# Mutating an antibody Fv against a death-on-curing family toxin

The antibody covers a mixed surface on its target, a type II toxin-antitoxin death-on-curing family toxin from Alphaproteobacteria: hydrophobic helix faces, exposed strand backbone, a loop leading into acidic residues, and an acidic tail.

Target sequence: MAIKGRTGILSEAGLQSALDRPYSGYYRPIYAKAAALVESLTQNHGFLDGNKRTAVALMFLMLHRSRYSLGSNDDEIERMVIAAATGDMRFEALKAWFKASIMSFDEIFDGQDG

Starting Fv: VH: QVQLVQSGAEVKKPGSSVKVSCKASGGIKSNYVISWVRQAPGQGLEWMGWIRPRYGTANYAQKFQGRVIITADESSNTAYMELNSLKSEDTAVYYCAKVRLDLDRAQPRVRLTAMDIWGQGTMVTVSS VL: DIVLTQTPLSLPVSLGDQASISCRSSQSLSDIYGGSNLHWYLQKPGQSPKLLIYKASKRASGVPDRFSGSGSGTDFTLKISRVEAEDLGVYFCSQADYNWRFTFGAGTKLELK

Modelled complex:
């Protein structure tokens, strides 16, 4: 898939490295995998504001394939991505953020169709 | 069936604080969201904030930022709303409500939707 | 901030009348699949609000089929096909946005003439 931002297209090699990192064997829980993905995507050479949407989309793709989402609003997610990109949140802080934000699909839908 | 039971009515003096509890019972099981809404006598509904009890994370309406503290005790399924520096215009019925969650198909994020279960309300009267 | 404007603010009716209440939003509430995060509540005298309609058109459990919701974008309507005494009270529309902020309309009082 071509990942598009007019001035900040991630290199294909950098993108592949970011997508591979979570599954290297060092990141067992899903919230650690999400932290690794987001850190690698946002620290990729050439990351720009246009790439925030791409990083968020890839993050949600990973989470949803594992039957998770985030119990966080849009502003909270954007602030996290910006903090990751600026280096204000590194891996351990990102891991804690995801641990506090994650919701399984079972939790989202439990008991609501009455 | 899930029910929300709130603490009893309170009479408070200006400048003091009130803390209202909201206990969820009847098989509430998982990560859920509790919202707080107030209604002054003869007036409409005013959203104050919400909390995710499992994580203790809360968010507040801008009007109440700095005066309201919303907390929860997950082990007892009880949420709390504390309103500080009370004024006579804070006289109202305070409700807690459980929020329905959904996963938005278009943007696969959690959405808060309707408040489907409401507590009975707690009257707080602020007078000298 | 999304503003919800309800009309009318007071709706006098006779039992058996059809009633219609409007809620207009300052911003579109529709998603790309046409769903809308707009909800309706009834607050009977002396009671907590109760959910009637969620996501514009879906009736909550136990709500009679004389209640129906419709609309999309910025314009939403709640209809009661034949008003009964138990339907009297104040109707509120409400929305929640993607930042999980809630707003309410001012309410429409359904009352006997």
């Amino acid at each position: 898939m071509a990942i598009k931002g007019r001035t900040g297209i991630l290199s294909e090699a950098g993108l592949q490295s970011a997508l591979d990192r979570p599954y290297s064997g060092y990141y067992r829980p899903i919230y650690a995998k999400a932290a690794a993905l987001v850190e690698s995507l946002t620290q990729n050479h050439g990351f720009l504001d246009g790439n925030k949407r791409t990083a968020v989309a890839l993050m949600f793709l990973m989470l949803h394939r594992s039957r998770y989402s985030l119990g966080s609003n849009d502003d909270e997610i954007e602030r996290m991505v910006i903090a990751a990109a600026t280096g204000d949140m590194r891996f351990e802080a990102l891991k804690a953020w995801f641990k506090a934000s994650i919701m399984s699909f079972d939790e989202i839908f439990d008991g609501q169709d009455g | 069936q899930v029910q929300l039971v709130q603490s009893g009515a309170e009479v408070k003096k200006p400048g003091s604080s009130v803390k209202v509890s909201c206990k969820a019972s009847g098989g509430i099981k998982s990560n859920y969201v509790i919202s707080w809404v107030r209604q002054a006598p003869g007036q409409g509904l005013e959203w104050m904030g919400w909390i995710r009890p499992r994580y203790g994370t809360a968010n507040y309406a801008q009007k109440f930022q700095g005066r309201v503290i919303i907390t929860a005790d997950e082990s007892s399924n009880t949420a709390y709303m504390e309103l500080n520096s009370l004024k006579s215009e804070d006289t109202a019925v305070y409700y807690c409500a459980k929020v329905r969650l959904d996963l938005d198909r278009a943007q696969p994020r959690v959405r808060l939707t309707a408040m489907d279960i409401w507590g009975q309300g707690t009257m707080v009267t602020v007078s000298s | 901030d999304i503003v919800l404007t309800q009309t009318p603010l007071s709706l006098p009716v006779s039992l058996g009348d059809q009633a219609s209440i409007s809620c207009r939003s300052s911003q579109s509430l529709s998603d790309i699949y046409g769903g809308s995060n707009l909800h309706w509540y009834l607050q009977k005298p002396g009671q907590s609000p109760k959910l009637l309609i969620y996501k514009a058109s879906k009736r909550a459990s136990g709500v009679p089929d004389r209640f129906s919701g419709s609309g999309s974008g910025t314009d939403f309507t709640l209809k009661i096909s034949r008003v009964e005494a138990e339907d009297l009270g104040v109707y509120f529309c409400s929305q929640a946005d993607y930042n999980w902020r809630f707003t309410f309309g001012a309410g429409t009082k359904l009352e006997l003439k």

All structures and binding effects here are predictions from modelled interfaces, not measurements. Numbering is sequential along each chain rather than by an antibody scheme. Each variant is built on and compared with the incumbent, the best design so far.

## Heavy-chain Tyr55→Ser and Gln107→Ser

This pair is predicted to improve binding and becomes the incumbent. In CDR-H2, Ser55 still touches target Ala100 but loses tyrosine's hydrogen bond to the Ile102 backbone. Heavy-chain Arg52 gains a bond to the target's Ala100 backbone, perhaps because the smaller neighbor leaves room. In CDR-H3, Ser107 gives up only a faint contact with target Asp74. Neither mutation can be credited alone.

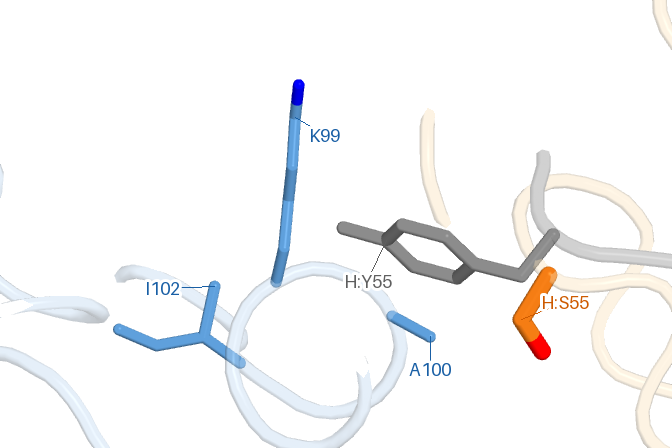
Heavy-chain Tyr55→Ser, with the old side chain gray, the new one orange, and target Lys99, Ala100 and Ile102 blue. These views use one predicted model apiece and draw its polar contacts as dashes; the description keeps to bonds found in a majority of the models.

## Heavy-chain Arg100→Leu and Asp102→Val

Computed binding goes down. Within CDR-H3, Leu100 rests against target Gln112 but cannot donate arginine's hydrogen bond to its backbone, while Val102 hardly reaches the target. Heavy-chain Leu101 also loses contact with target Ile108. The added hydrophobic groups seem to find little to cover.

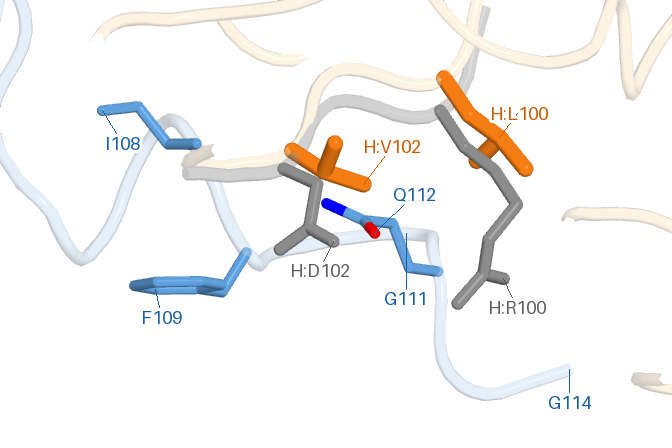
Heavy-chain Arg100→Leu and Asp102→Val near target Ile108, Phe109 and Gln112.

## Heavy-chain Arg52→Tyr and Arg109→Tyr

The modelled interaction gets much weaker. CDR-H2 position 52 trades hydrogen bonds to the target's Gly71 and Ala100 backbone for a bond to Ile102. In CDR-H3, Tyr109 adds packing with target Val56 and Ile77 but forfeits the Asp74 salt bridge, and neighboring heavy-chain Pro108 loses its backbone bond to target Ser69. Extra packing apparently cannot repay these polar losses.

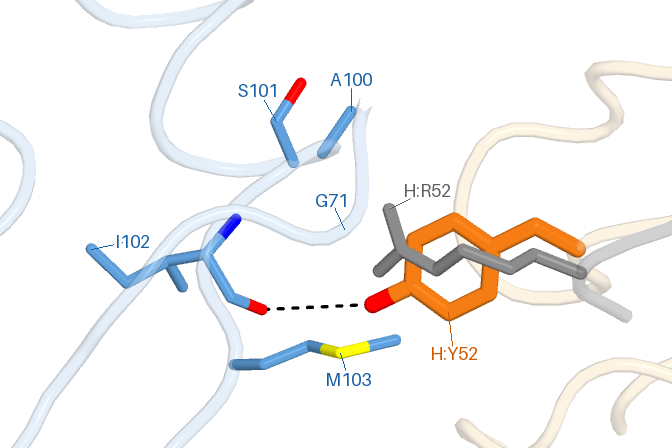
Heavy-chain Arg52→Tyr beside target Gly71, Ala100, Ile102 and Met103.

## Heavy-chain Ser30→Gly and light-chain Asn99→Gly

These mutations are predicted to impair binding. Heavy-chain position 30 only grazes target Glu107 either way, so CDR-L3 is the likelier cause. Its Asn99 hydrogen-bonds to the target's Asp74 and Asp75 backbone and the Asp75 side chain, whereas glycine keeps only a backbone bond to target Asn73. Light-chain Tyr98 also loses its backbone bond to target Asp74.

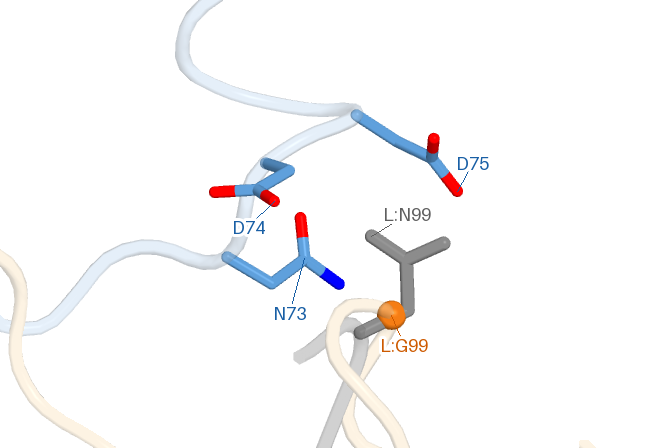
Light-chain Asn99→Gly with target Asn73, Asp74 and Asp75.

## Heavy-chain Lys29→His and light-chain Trp100→His

Here computed binding drops. In CDR-H1, His29 keeps target Asp110 and adds Glu107. In CDR-L3, tryptophan lies across target Gly71, Ser72 and Asn73, while histidine covers only Asn73. The smaller, more polar ring may be a poorer lid for this loop.

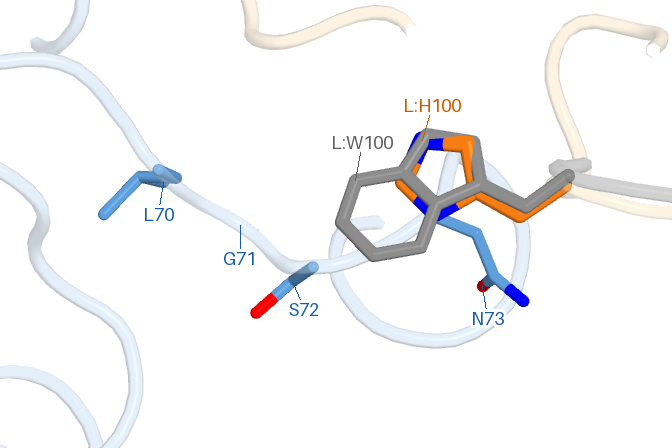
Light-chain Trp100→His along target Leu70 through Asn73.

## Heavy-chain Pro108→Leu and light-chain Lys58→Asn

The modelled interaction gets stronger, and both mutations carry forward. Heavy-chain Leu108 reaches target Leu61 as well as Phe60 and His64, keeping its backbone bond to Ser69 but losing that to His64. A longer aliphatic side chain plausibly fits this hydrophobic helix face better. Light-chain position 58 makes no lasting contact, so leucine is the probable contributor, though it is not tested alone.

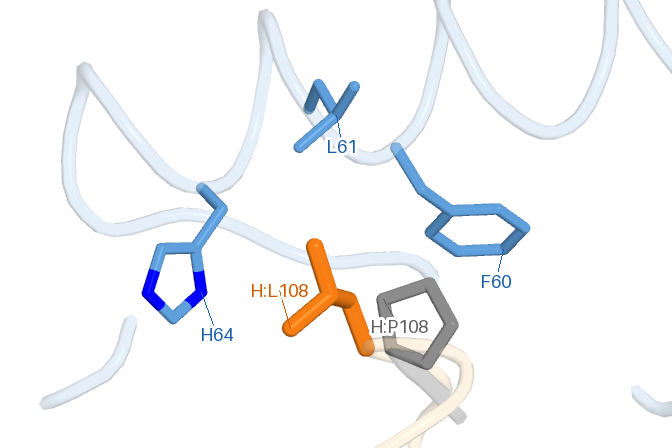
Heavy-chain Pro108→Leu beside target Phe60, Leu61 and His64.

## Light-chain Tyr54→Leu and Ser61→Leu

Computed binding is essentially unchanged, so the incumbent stays. Neither framework position 54 nor CDR-L2 position 61 engages the target consistently, before or after. Heavy-chain Arg52 and Ser55 lose their contacts with target Ala100, which suggests those are dispensable.

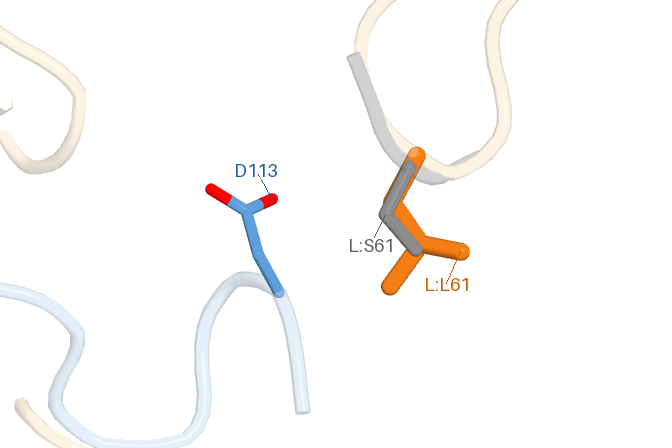
Light-chain Ser61→Leu with target Asp113.

## Heavy-chain Ala114→Gly and light-chain Tyr98→Arg

Computed binding goes up, making this variant the incumbent. Light-chain Tyr98 by now only brushes target Asn73 and Asp74; arginine packs against Asp74 and restores the backbone-to-backbone bond. Heavy-chain Arg109 gains packing on the same aspartate, and heavy-chain Arg111 forms a salt bridge with it. Heavy-chain Gly114 stays off the target but might let CDR-H3 settle differently, so either mutation could contribute.

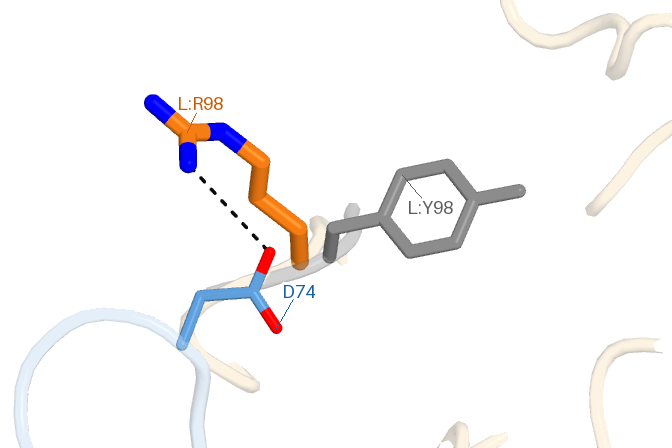
Light-chain Tyr98→Arg next to target Asp74.

## Light-chain Tyr54→Met and Asn99→Ser

The modelled interaction holds level, and neither mutation is kept. Light-chain Ser99 retains hydrogen bonds to target Asn73 and the Asp75 side chain, while shedding asparagine's packing and its bonds to the Asp74 and Asp75 backbone. A small polar residue appears sufficient. Light-chain Met54 loses just a marginal contact with target Asp113.

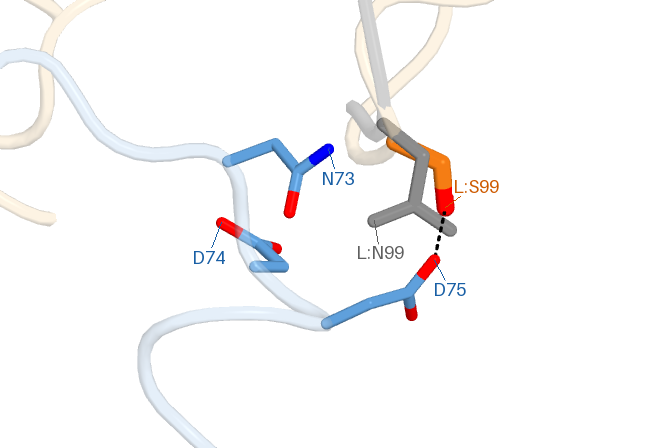
Light-chain Asn99→Ser beside target Asn73, Asp74 and Asp75.

## Heavy-chain Val110→Pro and light-chain Arg98→Lys

This variant is predicted to impair binding severely. Light-chain Lys98 preserves arginine's contacts with target Asp74. Heavy-chain Pro110 keeps target Leu70 but swaps Ile108 for Phe60. Heavy-chain Leu101 also leaves target Ile108, and heavy-chain Leu108 loses its backbone bond to target Ser69. Proline's constrained backbone probably distorts CDR-H3 here.

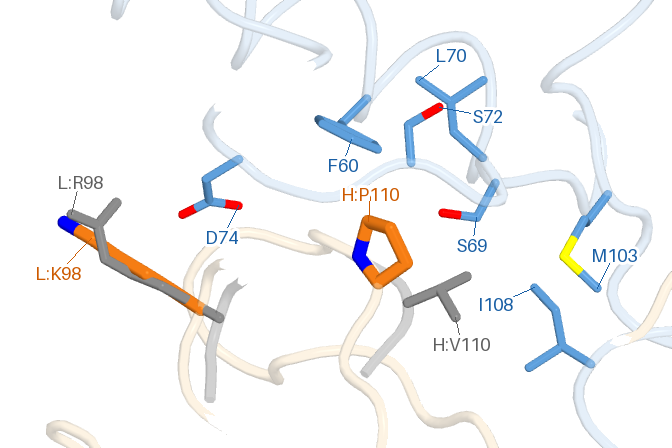
Heavy-chain Val110→Pro and light-chain Arg98→Lys with target Phe60, Ser69, Leu70, Asp74 and Ile108.

## Heavy-chain Ser55→Thr and Arg109→Lys

Predicted binding hardly moves, and the incumbent stands. Heavy-chain Lys109 reproduces the packing on target Phe60 and Asp74 along with the salt bridge, suggesting that a long, positively charged side chain is what counts. Heavy-chain Thr55 sits more firmly on target Ala100 without evident benefit.

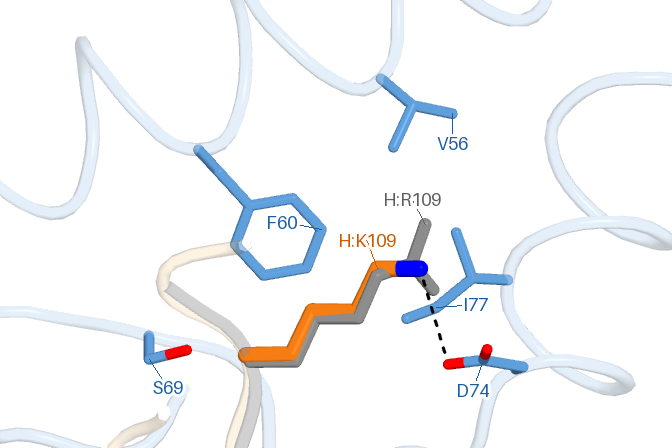
Heavy-chain Arg109→Lys among target Val56, Phe60, Asp74 and Ile77.

## Heavy-chain Ser55→Val and light-chain Trp100→Gln

Computed binding falls sharply. Heavy-chain position 55 skims target Ala100 in both forms. Light-chain Gln100, however, leaves target Gly71 and scarcely reaches Ser72 and Asn73, while light-chain Arg98 loses its hold on target Asp74. The aromatic ring may both cover the target loop and position the rest of CDR-L3.

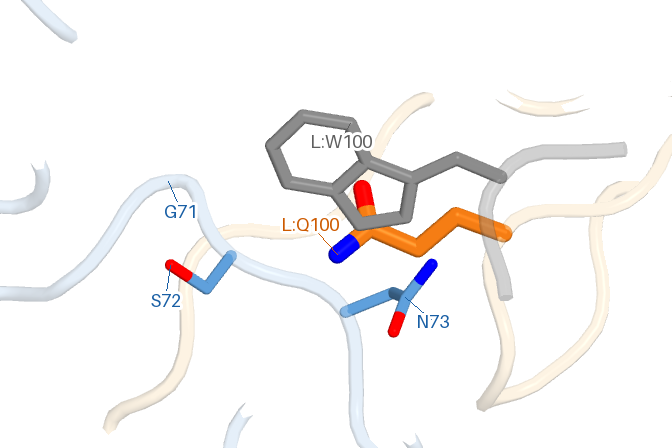
Light-chain Trp100→Gln with target Gly71, Ser72 and Asn73.

## Heavy-chain Leu101→Gln and light-chain Trp100→Phe

The modelled interaction is about as strong as before, so the incumbent remains. Light-chain Phe100 covers target Gly71, Ser72 and Asn73 as tryptophan does, consistent with a need for a hydrophobic ring. Heavy-chain Gln101 loses target Met103 but keeps Ile108 and the backbone bond to Gln112. Heavy-chain Arg52 lets go of target Gly71 at no apparent net cost.

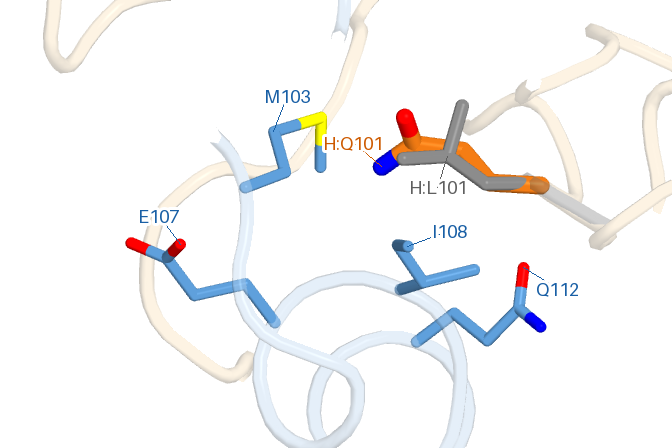
Heavy-chain Leu101→Gln near target Met103, Ile108 and Gln112.

## Heavy-chain Leu101→Asp and light-chain Asn99→Lys

Together these weaken the modelled interaction. Light-chain Lys99 gains a salt bridge to target Asp75 but loses asparagine's side-chain hydrogen bonds, and light-chain Arg98 loses its backbone bond to target Asp74. Heavy-chain Asp101 keeps its packing but drops the backbone bond to target Gln112, and its charge may sit badly near the acidic tail. Either mutation could be responsible.

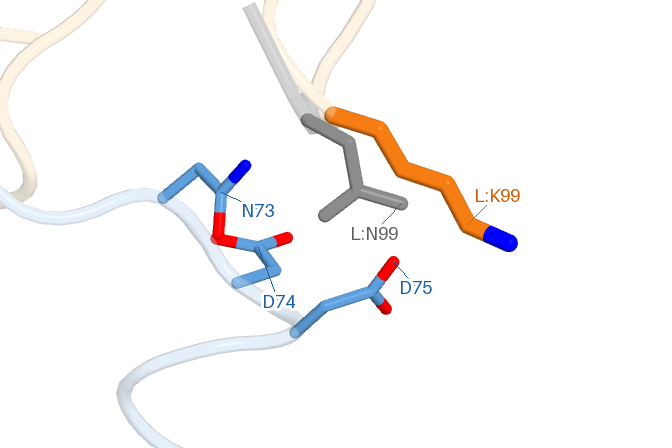
Light-chain Asn99→Lys next to target Asn73, Asp74 and Asp75.

## Heavy-chain Lys29→Pro and Leu101→Gln

No clear change in binding is predicted, and the pair is dropped. Heavy-chain Pro29 still touches target Asp110, to which heavy-chain Ser30 now hydrogen-bonds. Heavy-chain Gln101 loses packing with target Met103 and Ile108 but again keeps the Gln112 backbone bond, which may matter more than the packing.

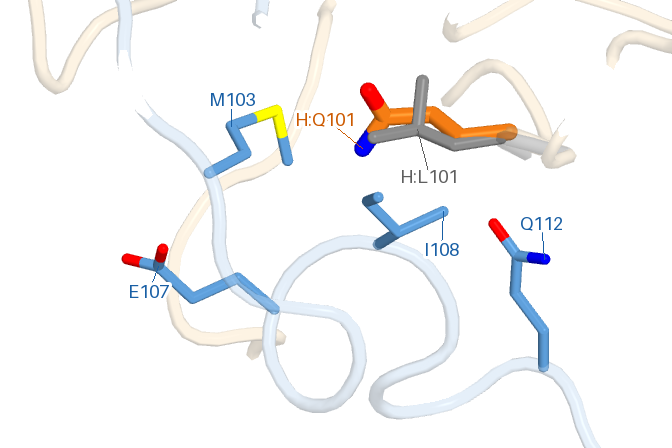
Heavy-chain Leu101→Gln with target Met103, Glu107, Ile108 and Gln112.

## Heavy-chain Asn59→Ser and light-chain Asn99→Asp

Computed binding stays about level, leaving the incumbent in place. Heavy-chain Ser59 loses a glancing contact with target Asn73. Light-chain Asp99 retains only the bonds to target Asn73 and the Asp75 backbone. The contacts do not explain why a negative charge is tolerated beside these aspartates.

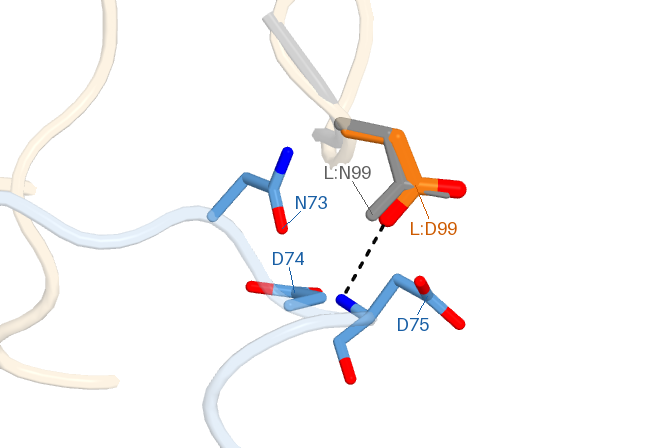
Light-chain Asn99→Asp beside target Asn73, Asp74 and Asp75.

## The resulting design

The best design combines heavy-chain Tyr55→Ser, Gln107→Ser, Pro108→Leu and Ala114→Gly with light-chain Lys58→Asn and Tyr98→Arg. Its predicted binding is much stronger than that of the starting Fv, and its interface is modelled with confidence.

Final Fv: VH: QVQLVQSGAEVKKPGSSVKVSCKASGGIKSNYVISWVRQAPGQGLEWMGWIRPRSGTANYAQKFQGRVIITADESSNTAYMELNSLKSEDTAVYYCAKVRLDLDRASLRVRLTGMDIWGQGTMVTVSS VL: DIVLTQTPLSLPVSLGDQASISCRSSQSLSDIYGGSNLHWYLQKPGQSPKLLIYKASNRASGVPDRFSGSGSGTDFTLKISRVEAEDLGVYFCSQADRNWRFTFGAGTKLELK

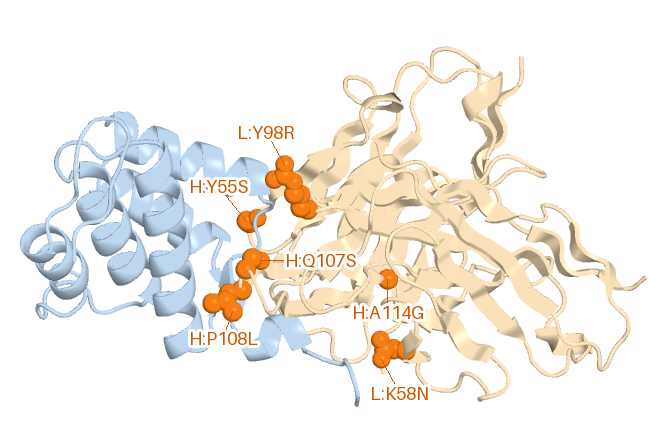
The whole final complex, with the target pale blue, the antibody pale orange, and side chains that differ from the start as orange spheres.

## What this target wants from a binder

The predictions favor a CDR-H3 that lays hydrophobic side chains on the target: heavy-chain Leu108 on target Phe60, Leu61 and His64, heavy-chain Val110 on target Leu70 and Ile108, and the unvaried heavy-chain Leu103 on target Phe105 and Phe109. Around target Asp74, they favor long, positively charged residues at heavy-chain 109 and 111 for salt bridges, and arginine at light-chain 98 for packing and a backbone bond.

Along the target's Gly71 to Asp75 stretch, the models prefer tryptophan or phenylalanine at light-chain 100 and a compact polar residue (asparagine, serine or aspartate) at light-chain 99. Heavy-chain 101 accepts leucine or glutamine, both of which keep the backbone bond to target Gln112.

Because mutations come in pairs, the cautions are inferences. The largest predicted losses accompany proline at heavy-chain 110, tyrosines at heavy-chain 52 and 109, and glutamine at light-chain 100. The predictions also disfavor histidine at light-chain 100, glycine or lysine at light-chain 99, aspartate at heavy-chain 101, and hydrophobic replacements at heavy-chain 100 and 102.